# Interface edits to a minibinder against a putative bacterial repressor

The target is a putative DNA-binding transcriptional repressor from Gammaproteobacteria, possibly a single domain of it. Its binding site combines a largely hydrophobic groove with the exposed edge of a β-sheet.

Target sequence: MTRVEKTKKTTIYDLAELTGVSASAVSAILNGNWKKRRISAKLAEKVTRIAEEQGYAINRQASLLRSKKSNVIGMIVPKYDNRYFGSIAEKFEEMARARGLLPIITCTRRQPELEIEAARAMLSWQVDWVIATGATQPDKIAQMCQQAGVPTLNLDLPGNTGAVDHF

Starting binder, 65 residues: SRQAEQLELMLEFIREVAGDDPDDFEFEVREEPGSDFVYIRITVNSGFRADMYFPKELFEALEEQ

In silico complex, binder last:
Amino acid sequence: MTRVEKTKKTTIYDLAELTGVSASAVSAILNGNWKKRRISAKLAEKVTRIAEEQGYAINRQASLLRSKKSNVIGMIVPKYDNRYFGSIAEKFEEMARARGLLPIITCTRRQPELEIEAARAMLSWQVDWVIATGATQPDKIAQMCQQAGVPTLNLDLPGNTGAVDHF
Amino acid sequence: SRQAEQLELMLEFIREVAGDDPDDFEFEVREEPGSDFVYIRITVNSGFRADMYFPKELFEALEEQ
């Protein structure tokens, strides 16, 4: 096993120096407030690109750019006609709506390709979270979502899923 | 914040699905150097297991409060 060490993380002040703008302007750009501060789109794109290249808050910047204002949360289930998954889906919808979130749910019929398509579709819709239960490839779903900066929750049941042995 | 509220929702959802007392939850937390995500595994008596991956910045902000 090799250990990858980052000896120093880039600070907001480092970005200010690299881009030639104040730390306040960098903060405004990375927080999405650049229009209110009369900062040009060209400068905002430059600062964002440099921040990404330097590894500064890239997941944070990706989250801001994707607009985590969707208020949509997604759930992937293997079957609807199962008492357990049906109950989970019902609870998911009730609890999401109580919090002002739009729940979306899709069924994979335990087909791995449909599972991956569902995750990809949810990411393209910029969902705030992806939840999977009974997944056949839960690690791959988590990896896809992590690369997109989207949190995941995977629920495993004893004896009820074909994916339990994947963990 | 909205992210904190959504995390709270996920924890509440796990509790409702597991049907167990939260005091029976076992937590495993992993933070790998260089990764921007935190991994949390929650295990309960029923054998139910929940795995969460979410941004490290959210986890660190919660710890500071």

The binder lays its first helix in the groove and pairs its third strand with target residues Thr152 to Asp156. All structures and outcomes here are computational predictions of the interface, not measurements. Each candidate is compared with the parent sequence, the best design up to that point. Edited residues always belong to the binder, and the partners they contact belong to the target.

## Candidate 1

Leu9Tyr replaces a leucine resting on target Met95 and Arg99. Phe37Thr removes a ring covering Gln146, Gly149 and Val150, and Glu57Ala removes a salt bridge to target Arg60. In summary, the prediction is a large setback, and the parent stays.

Tyr9 adds contacts, including a hydrogen bond to the Phe92 backbone, but Thr37 reaches only Gln146 and Ala57 has no steady partner. Lost coverage at position 37 may contribute, as may burying the tyrosine hydroxyl.

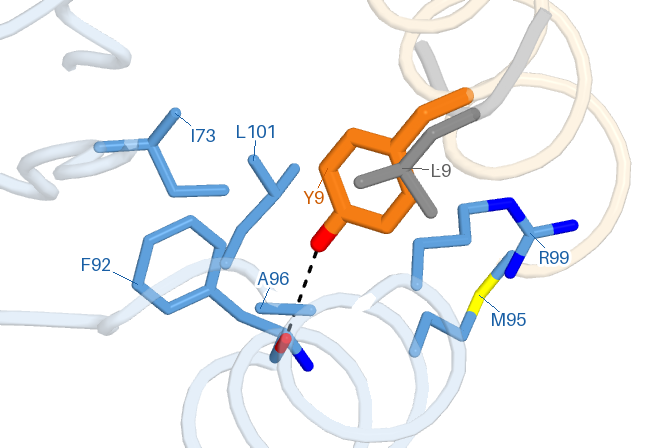
Leu9Tyr among target Ile73, Phe92, Met95, Ala96 and Arg99, with the old side chain gray, the new one orange and target residues blue. Only one of the repeated predictions is pictured each time, with dashes for its possible hydrogen bonds; the text goes by what most predictions agree on, which may be fewer bonds.

## Candidate 2

Ile14Arg and Phe48Arg replace side chains lying against target Leu153 and against Leu155 and Leu157, respectively. Asp51Met alters a residue whose backbone pairs with Asn154. With these edits, the target is expected to find the binder a far looser partner.

No reliable bound structure emerges. Two charges introduced against a leucine-rich surface are a plausible cause.

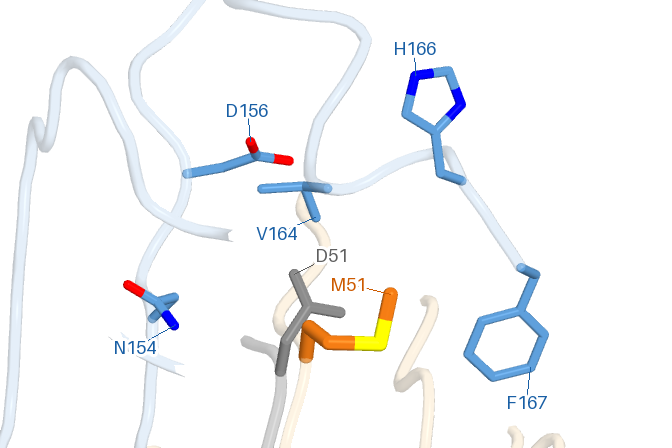
Asp51Met near target Asn154, Asp156 and Phe167.

## Candidate 3

Arg41Phe changes a residue with no steady partner, and Ala50Pro one that grazes target residues 153 to 155. The pair reads as a non-event for predicted binding and is not kept.

Phe41 remains unengaged, while Pro50 meets Leu155. Binder Arg49 loses its backbone hydrogen bond and salt bridge to Asp156, so the new packing may offset a loosened strand end.

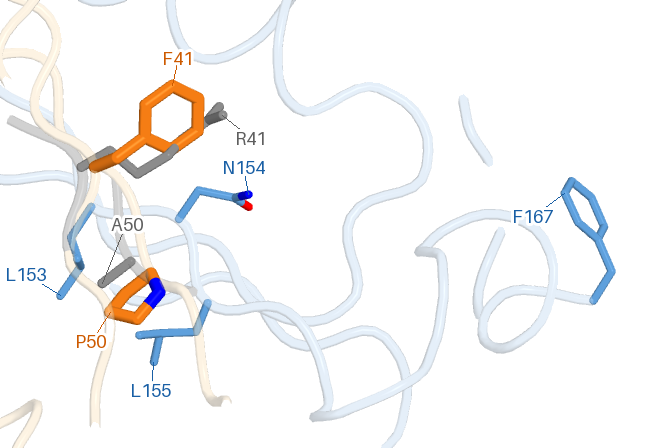
Ala50Pro and Arg41Phe with target Leu153, Asn154, Leu155 and Phe167.

## Candidate 4

Ser35Thr alters a loop residue that brushes target Gln146. Tyr53Arg replaces a residue that rests on Ala142 and pairs its backbone with Thr152. The computed result is an improvement, and this becomes the parent sequence.

Thr35 stays peripheral. Arg53 preserves both contacts and adds a hydrogen bond to Gln146. Its long, charged side chain may suit this polar patch near Asp139, although neither edit is tested alone.

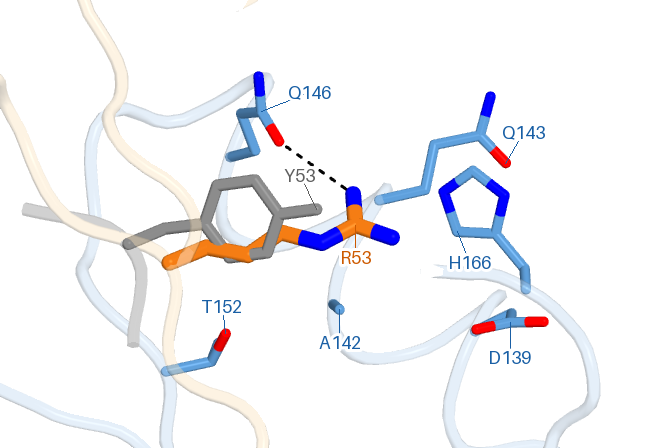
Tyr53Arg beside target Asp139, Ala142, Gln146 and Thr152.

## Candidate 5

Glu8Gln and Ser46Val change residues in marginal contact with target Arg99 and Pro158. Arg49Tyr removes a salt bridge to Asp156, and Asp51Tyr removes an acid close to that same aspartate. The modelled binder is a much looser partner.

Both tyrosines keep their backbone pairing and lean on their partners, Asp156 and Asn154. The contacts explain little, since candidate 3 loses the same salt bridge without net cost.

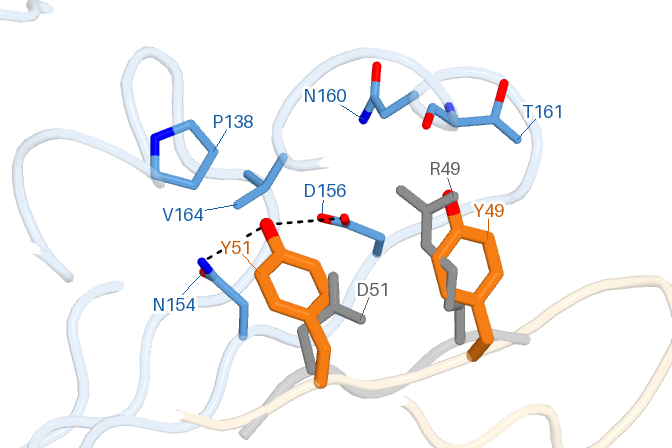
Asp51Tyr and Arg49Tyr near target Asn154 and Asp156, with the parent superimposed on the new pose.

## Candidate 6

Ser46Asn alters the loop grazing target Pro158, and Met52Lys replaces a side chain nestled against Trp129 and Leu153. Predicted binding suffers a large loss.

The complex cannot be modelled with confidence. Lysine resembles methionine in length, but its charge would probably be costly to bury between these hydrophobic residues.

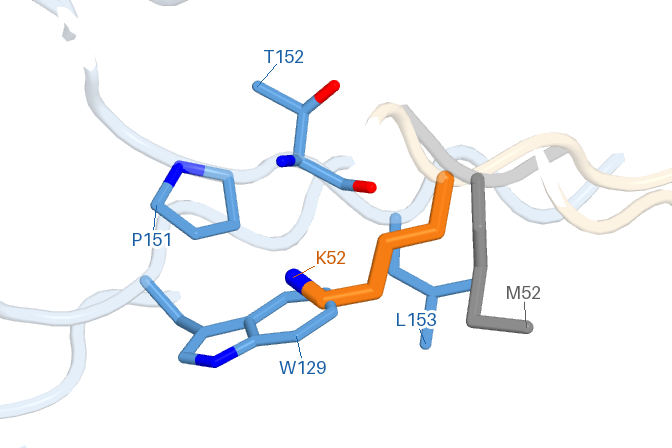
Met52Lys near target Trp129 and Leu153, with the variant superimposed on the parent's pose.

## Candidate 7

Leu9Gln changes the contact with target Met95 and Arg99, Ile14Leu that with Leu153, and Phe37Tyr that with Gln146, Gly149 and Val150. Leu58Phe alters a residue skimming Pro151. Overall, the prediction is a severe setback.

The binder shifts. Gln9 leaves Met95 and hydrogen-bonds to Trp129, Leu14 only grazes Leu155, Tyr37 retains just Gln146, and Phe58 is unengaged. Weaker hydrophobic anchoring at several points is the likely reason.

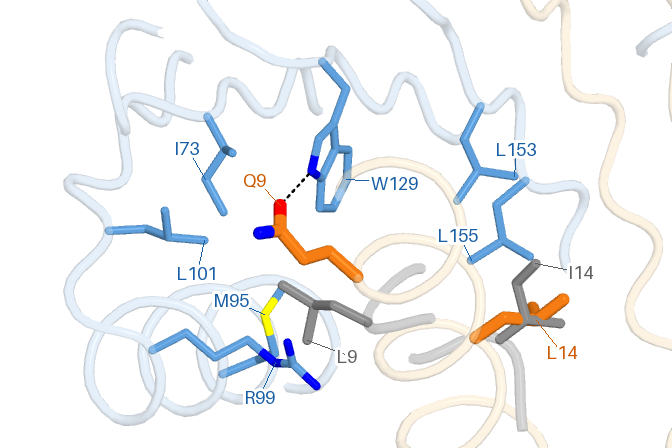
Leu9Gln and Ile14Leu with target Met95, Arg99, Trp129, Leu153 and Leu155.

## Candidate 8

Tyr39Arg replaces a residue hydrogen-bonded to target Gln146, and Arg49Lys changes the salt-bridge partner of Asp156. The target is expected to find this an essentially unchanged partner, so the parent stays.

Arg39 lies against Phe167, and Lys49 keeps only the backbone bond. Binder Arg53 exchanges Gln146 for a salt bridge to Asp139. These polar contacts appear able to rearrange at little cost.

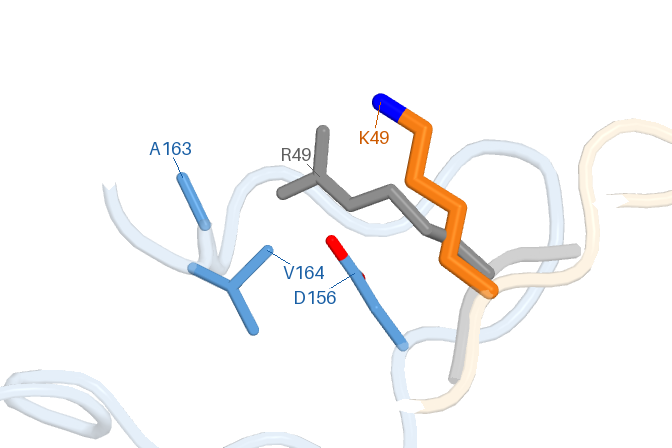
Arg49Lys near target Asp156, Ala163 and Val164.

## Candidate 9

Phe37Arg replaces the ring over target Gln146, Gly149 and Val150, and Asp51Tyr the acid near Asp156. Met52Leu alters the contact with Trp129 and Leu153, and Arg53Leu removes the hydrogen bond to Gln146. The set is a major loss for predicted binding.

Tyr51 packs widely, reaching Val164 and Phe167, and Leu52 keeps both partners. However, Arg37 abandons Gly149 and Val150, and Leu53 offers only nonpolar side-chain contact. Those losses may outweigh the added packing.

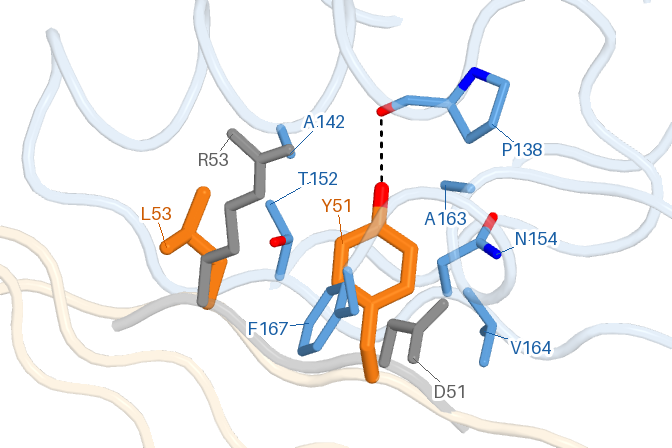
Asp51Tyr and Arg53Leu near target Ala142, Asn154, Val164 and Phe167, with the parent superimposed on the new pose.

## Candidate 10

Gln3Glu alters a contact with target Lys69, and Glu12Asp shortens an acid that touches Met95 and bridges to Arg99. Phe37Trp enlarges the ring over Gln146, Gly149 and Val150, while Phe54Leu trims a side chain on Trp129 and Pro151. The computed outcome is an improvement, and all four are carried forward.

Trp37 extends to Pro151, from which Leu54 largely withdraws. Glu3 stays on Lys69, and Asp12 keeps its salt bridge. The broad indole plausibly suits this shallow patch, where glycine presents no side chain, but its share is not isolated.

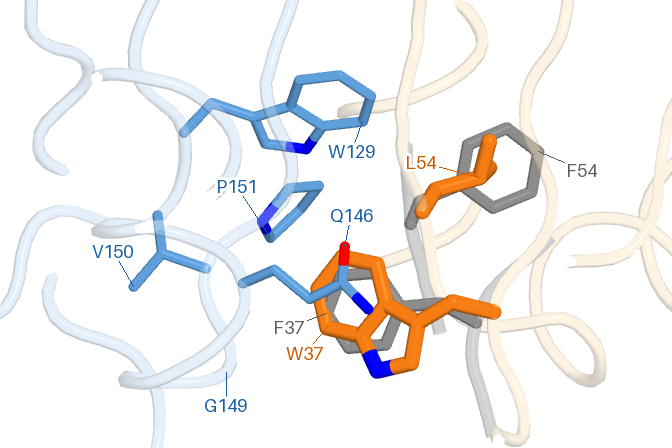
Phe37Trp and Phe54Leu against target Trp129, Gln146, Gly149, Val150 and Pro151.

## Candidate 11

Glu28Met and Tyr39Val replace residues touching target Phe167. Gly47Ile and Ala50Asn change marginal contacts along residues 153 to 158. The modelled binder is about as tight a partner as before and is not retained.

Met28, Val39 and Ile47 lack steady partners. Asn50 meets Leu155 and hydrogen-bonds to the Asp156 backbone, perhaps compensating.

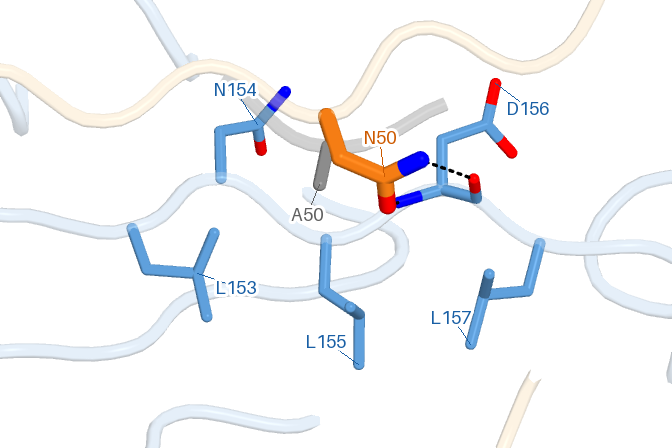
Ala50Asn near target Leu155 and Asp156, with the parent superimposed on the new pose.

## Candidate 12

Glu16Tyr replaces a residue on target Met95. Ala50Ser and Leu54Arg change slight contacts with the sheet edge and Pro151, respectively. Together they are a large loss for predicted binding.

The binder moves, and its Leu7 leaves Trp129. Tyr16 meets Ile88 and Lys91, Ser50 meets Leu155, and Arg54 still only skims Pro151. A charge at position 54, beside the hydrophobic interface, may drive the displacement.

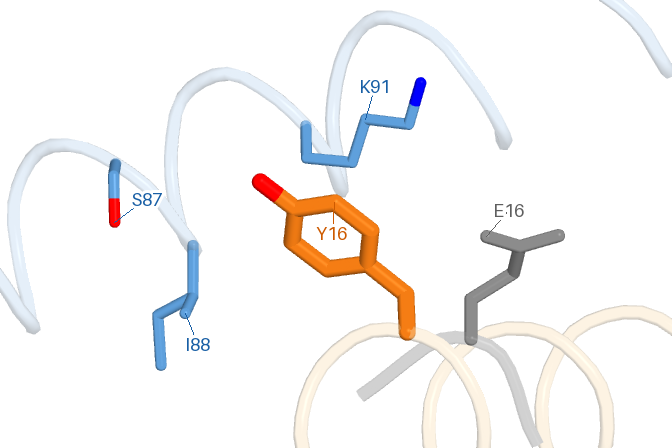
Glu16Tyr near target Ser87, Ile88 and Lys91, with the parent superimposed on the new pose.

## Candidate 13

Leu9Phe enlarges the side chain on target Met95, Ala96 and Arg99. Asp51Tyr replaces an acid that pairs with Asn154 and now lies near Asp165, while Leu62Tyr changes a residue outside the interface. The prediction is an improvement, giving a new parent sequence.

Phe9 additionally reaches Phe92 and Leu101, apparently filling the pocket without the polar groups of tyrosine or glutamine. Tyr51 keeps the pairing, sheds the like charge and rests on Asp156 and Phe167. Tyr62 stays unengaged. Asp51Tyr also occurs in candidates 5 and 9, so it does not guarantee a gain.

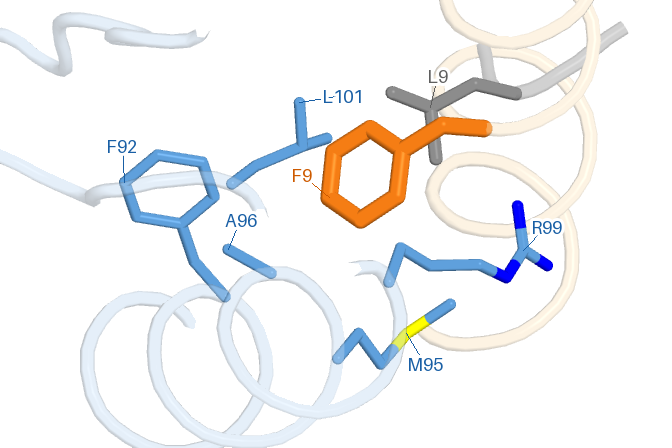
Leu9Phe among target Phe92, Met95, Ala96, Arg99 and Leu101.

## Candidate 14

Gln6Asp replaces a residue that hydrogen-bonds to target Asp128 and lies on Trp129. Val17His alters contacts with Ile88 and Leu155, Phe48Trp with Leu155, and Arg53Gln with Ala142 and Gln146. The target is expected to find this a looser partner.

Asp6 bridges to Lys69 but leaves Trp129 and sits near the like-charged Asp128. His17 trades Leu155 for Tyr84, Trp48 adds Asp156, and Gln53 keeps the hydrogen bond without the charge. Lost packing at positions 6 and 17 may contribute.

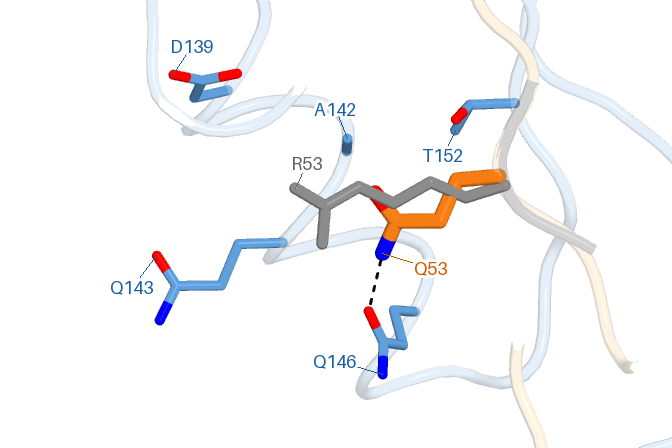
Arg53Gln beside target Asp139, Ala142, Gln146 and Thr152.

## Candidate 15

Gln6Glu and Leu7Ile alter residues on target Trp129, the former also bonded to Asp128. Glu16Arg reverses a charge beside Lys91 and Met95, and Glu57Ala changes a residue now without a partner. The set is a non-event for predicted binding, and the parent stays.

Glu6 bridges to Lys69 and, unlike aspartate, still reaches Trp129, possibly offsetting repulsion from Asp128. Ile7 recedes from Trp129, while Arg16 adds a salt bridge to Glu94.

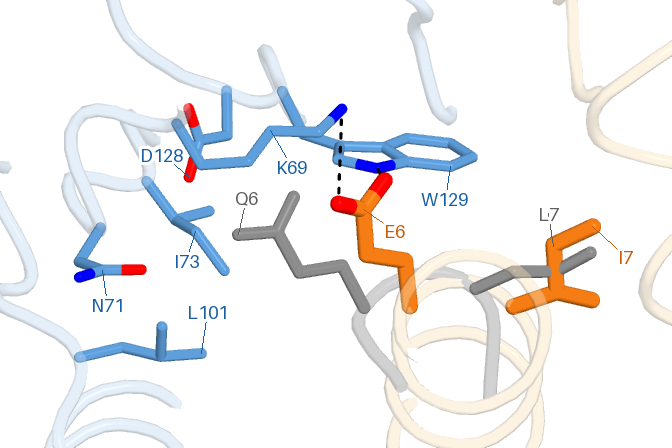
Gln6Glu and Leu7Ile near target Lys69, Asp128 and Trp129.

## Candidate 16

Arg2Val replaces a residue touching target Lys69 and hydrogen-bonded to Asn71. Glu16Tyr again changes the contact with Lys91 and Met95. The computed change is neutral and is not kept.

Val2 retains Lys69, Tyr16 retains Lys91, and binder Gln6 takes over the bond to Asn71. This tolerance suggests that tyrosine at position 16 does not alone explain candidate 12.

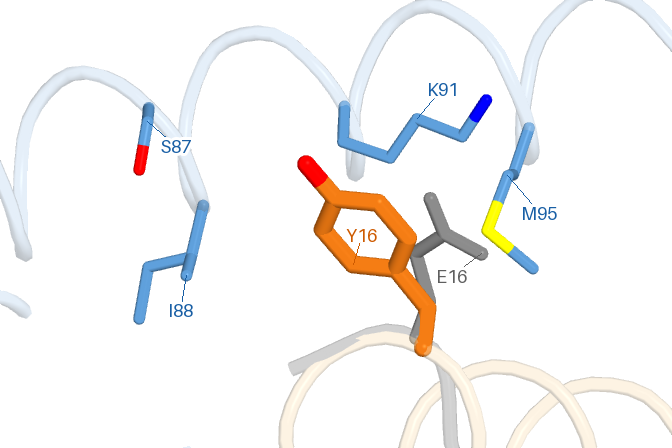
Glu16Tyr beside target Ile88, Lys91 and Met95.

## Candidate 17

Glu16Gln neutralizes the residue on target Lys91 and Met95, and Glu57Met changes an unengaged position. The modelled binder is an equivalent partner, so the parent stays.

Gln16 keeps both packing contacts, though not the backbone hydrogen bond to Lys91, and Met57 finds no partner. Charge at position 16 seems dispensable.

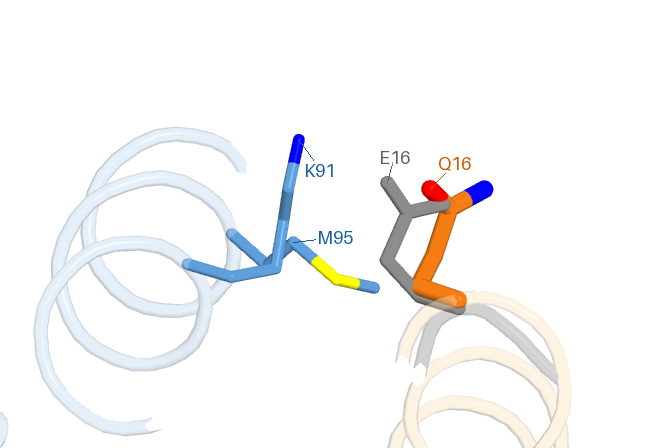
Glu16Gln against target Lys91 and Met95.

## Candidate 18

Glu16Asp shortens the acid on target Lys91 and Met95, while Tyr39Asn and Arg41Ser shorten two residues on Phe167. The combination is a loss for predicted binding.

Asp16 forms a salt bridge to Lys91, but Asn39 and Ser41 disengage. Binder Glu28 also leaves Phe167, and Arg30 loses its hydrogen bond to that residue's backbone. Uncovering the target's terminal phenylalanine probably costs more than the salt bridge returns.

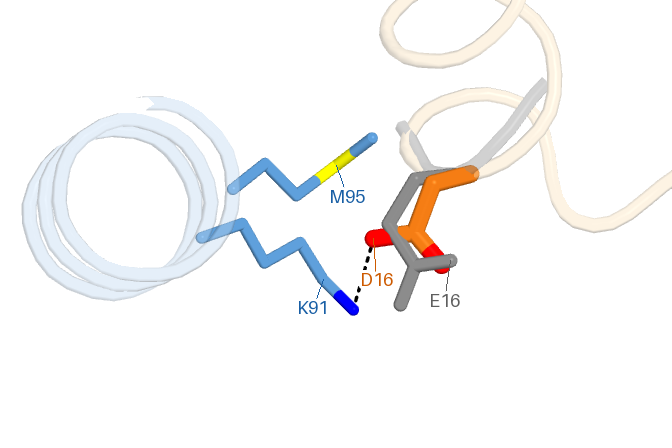
Glu16Asp against target Lys91 and Met95.

## Candidate 19

Glu3Arg reverses the charge next to target Lys69. Glu28Asn, Arg41Lys and Tyr51Trp change three residues on Phe167, the last also touching Asp156. In summary, the prediction is a setback.

Arg3 faces a like charge. Lys41 keeps Phe167, but Asn28 loses it and Trp51 turns toward Pro138 and Asn154. Binder Arg30 again loses its hydrogen bond. Repulsion and thinner coverage of Phe167 may both contribute.

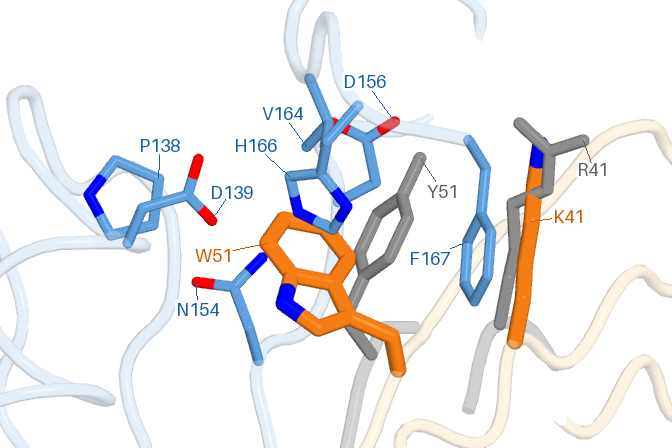
Tyr51Trp and Arg41Lys near target Pro138, Asn154, Asp156 and Phe167.

## The resulting design and what the target favors

Candidate 13 is the best overall, with a confidently modelled interface and far better predicted binding than the starting design. It carries Gln3Glu, Leu9Phe, Glu12Asp, Ser35Thr, Phe37Trp, Asp51Tyr, Tyr53Arg, Phe54Leu and Leu62Tyr.

Final sequence: SREAEQLEFMLDFIREVAGDDPDDFEFEVREEPGTDWVYIRITVNSGFRAYMRLPKELFEAYEEQ

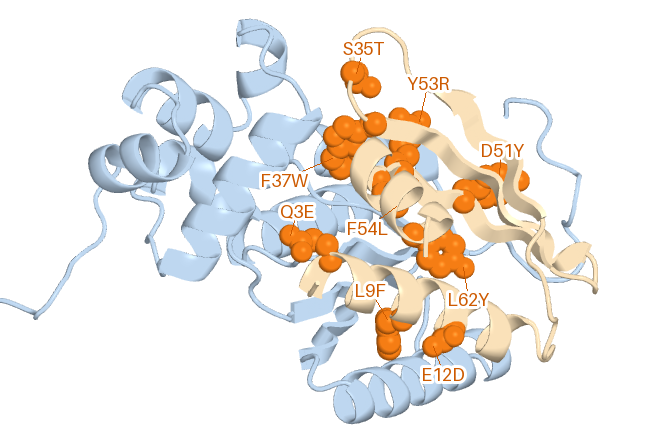
The final complex, with the target pale blue, the binder pale orange and side chains that differ from the start as orange spheres.

Because every candidate combines edits, preferences at single positions remain inferences. The predictions favor a hydrophobic helix face in the groove. Binder Phe9 fills the pocket between target Phe92 and Leu101, while the unedited Met10 and Phe13 cover Ile131 and its neighbors. Binder Ile14, Val17, Phe48, Met52 and Leu54 continue this nonpolar surface across target Leu153, Leu155 and Trp129.

Along the sheet edge, the favored design pairs the backbone of binder residues 49, 51 and 53 with target Asp156, Asn154 and Thr152. It places tryptophan at 37 over the target's Gly149 loop, arginine at 53 by Gln146, and tyrosine at 51 with long neighboring side chains around Phe167. An acid at 12 meets target Arg99, whereas binder positions 2, 16 and 57 tolerate varied chemistry.

The predictions disfavor positive charges at binder positions 14, 48, 52 and 54 or facing target Lys69, polar groups at position 9, reduced coverage at position 37, and stripping several contacts from target Phe167 together with the hydrogen bond to its backbone.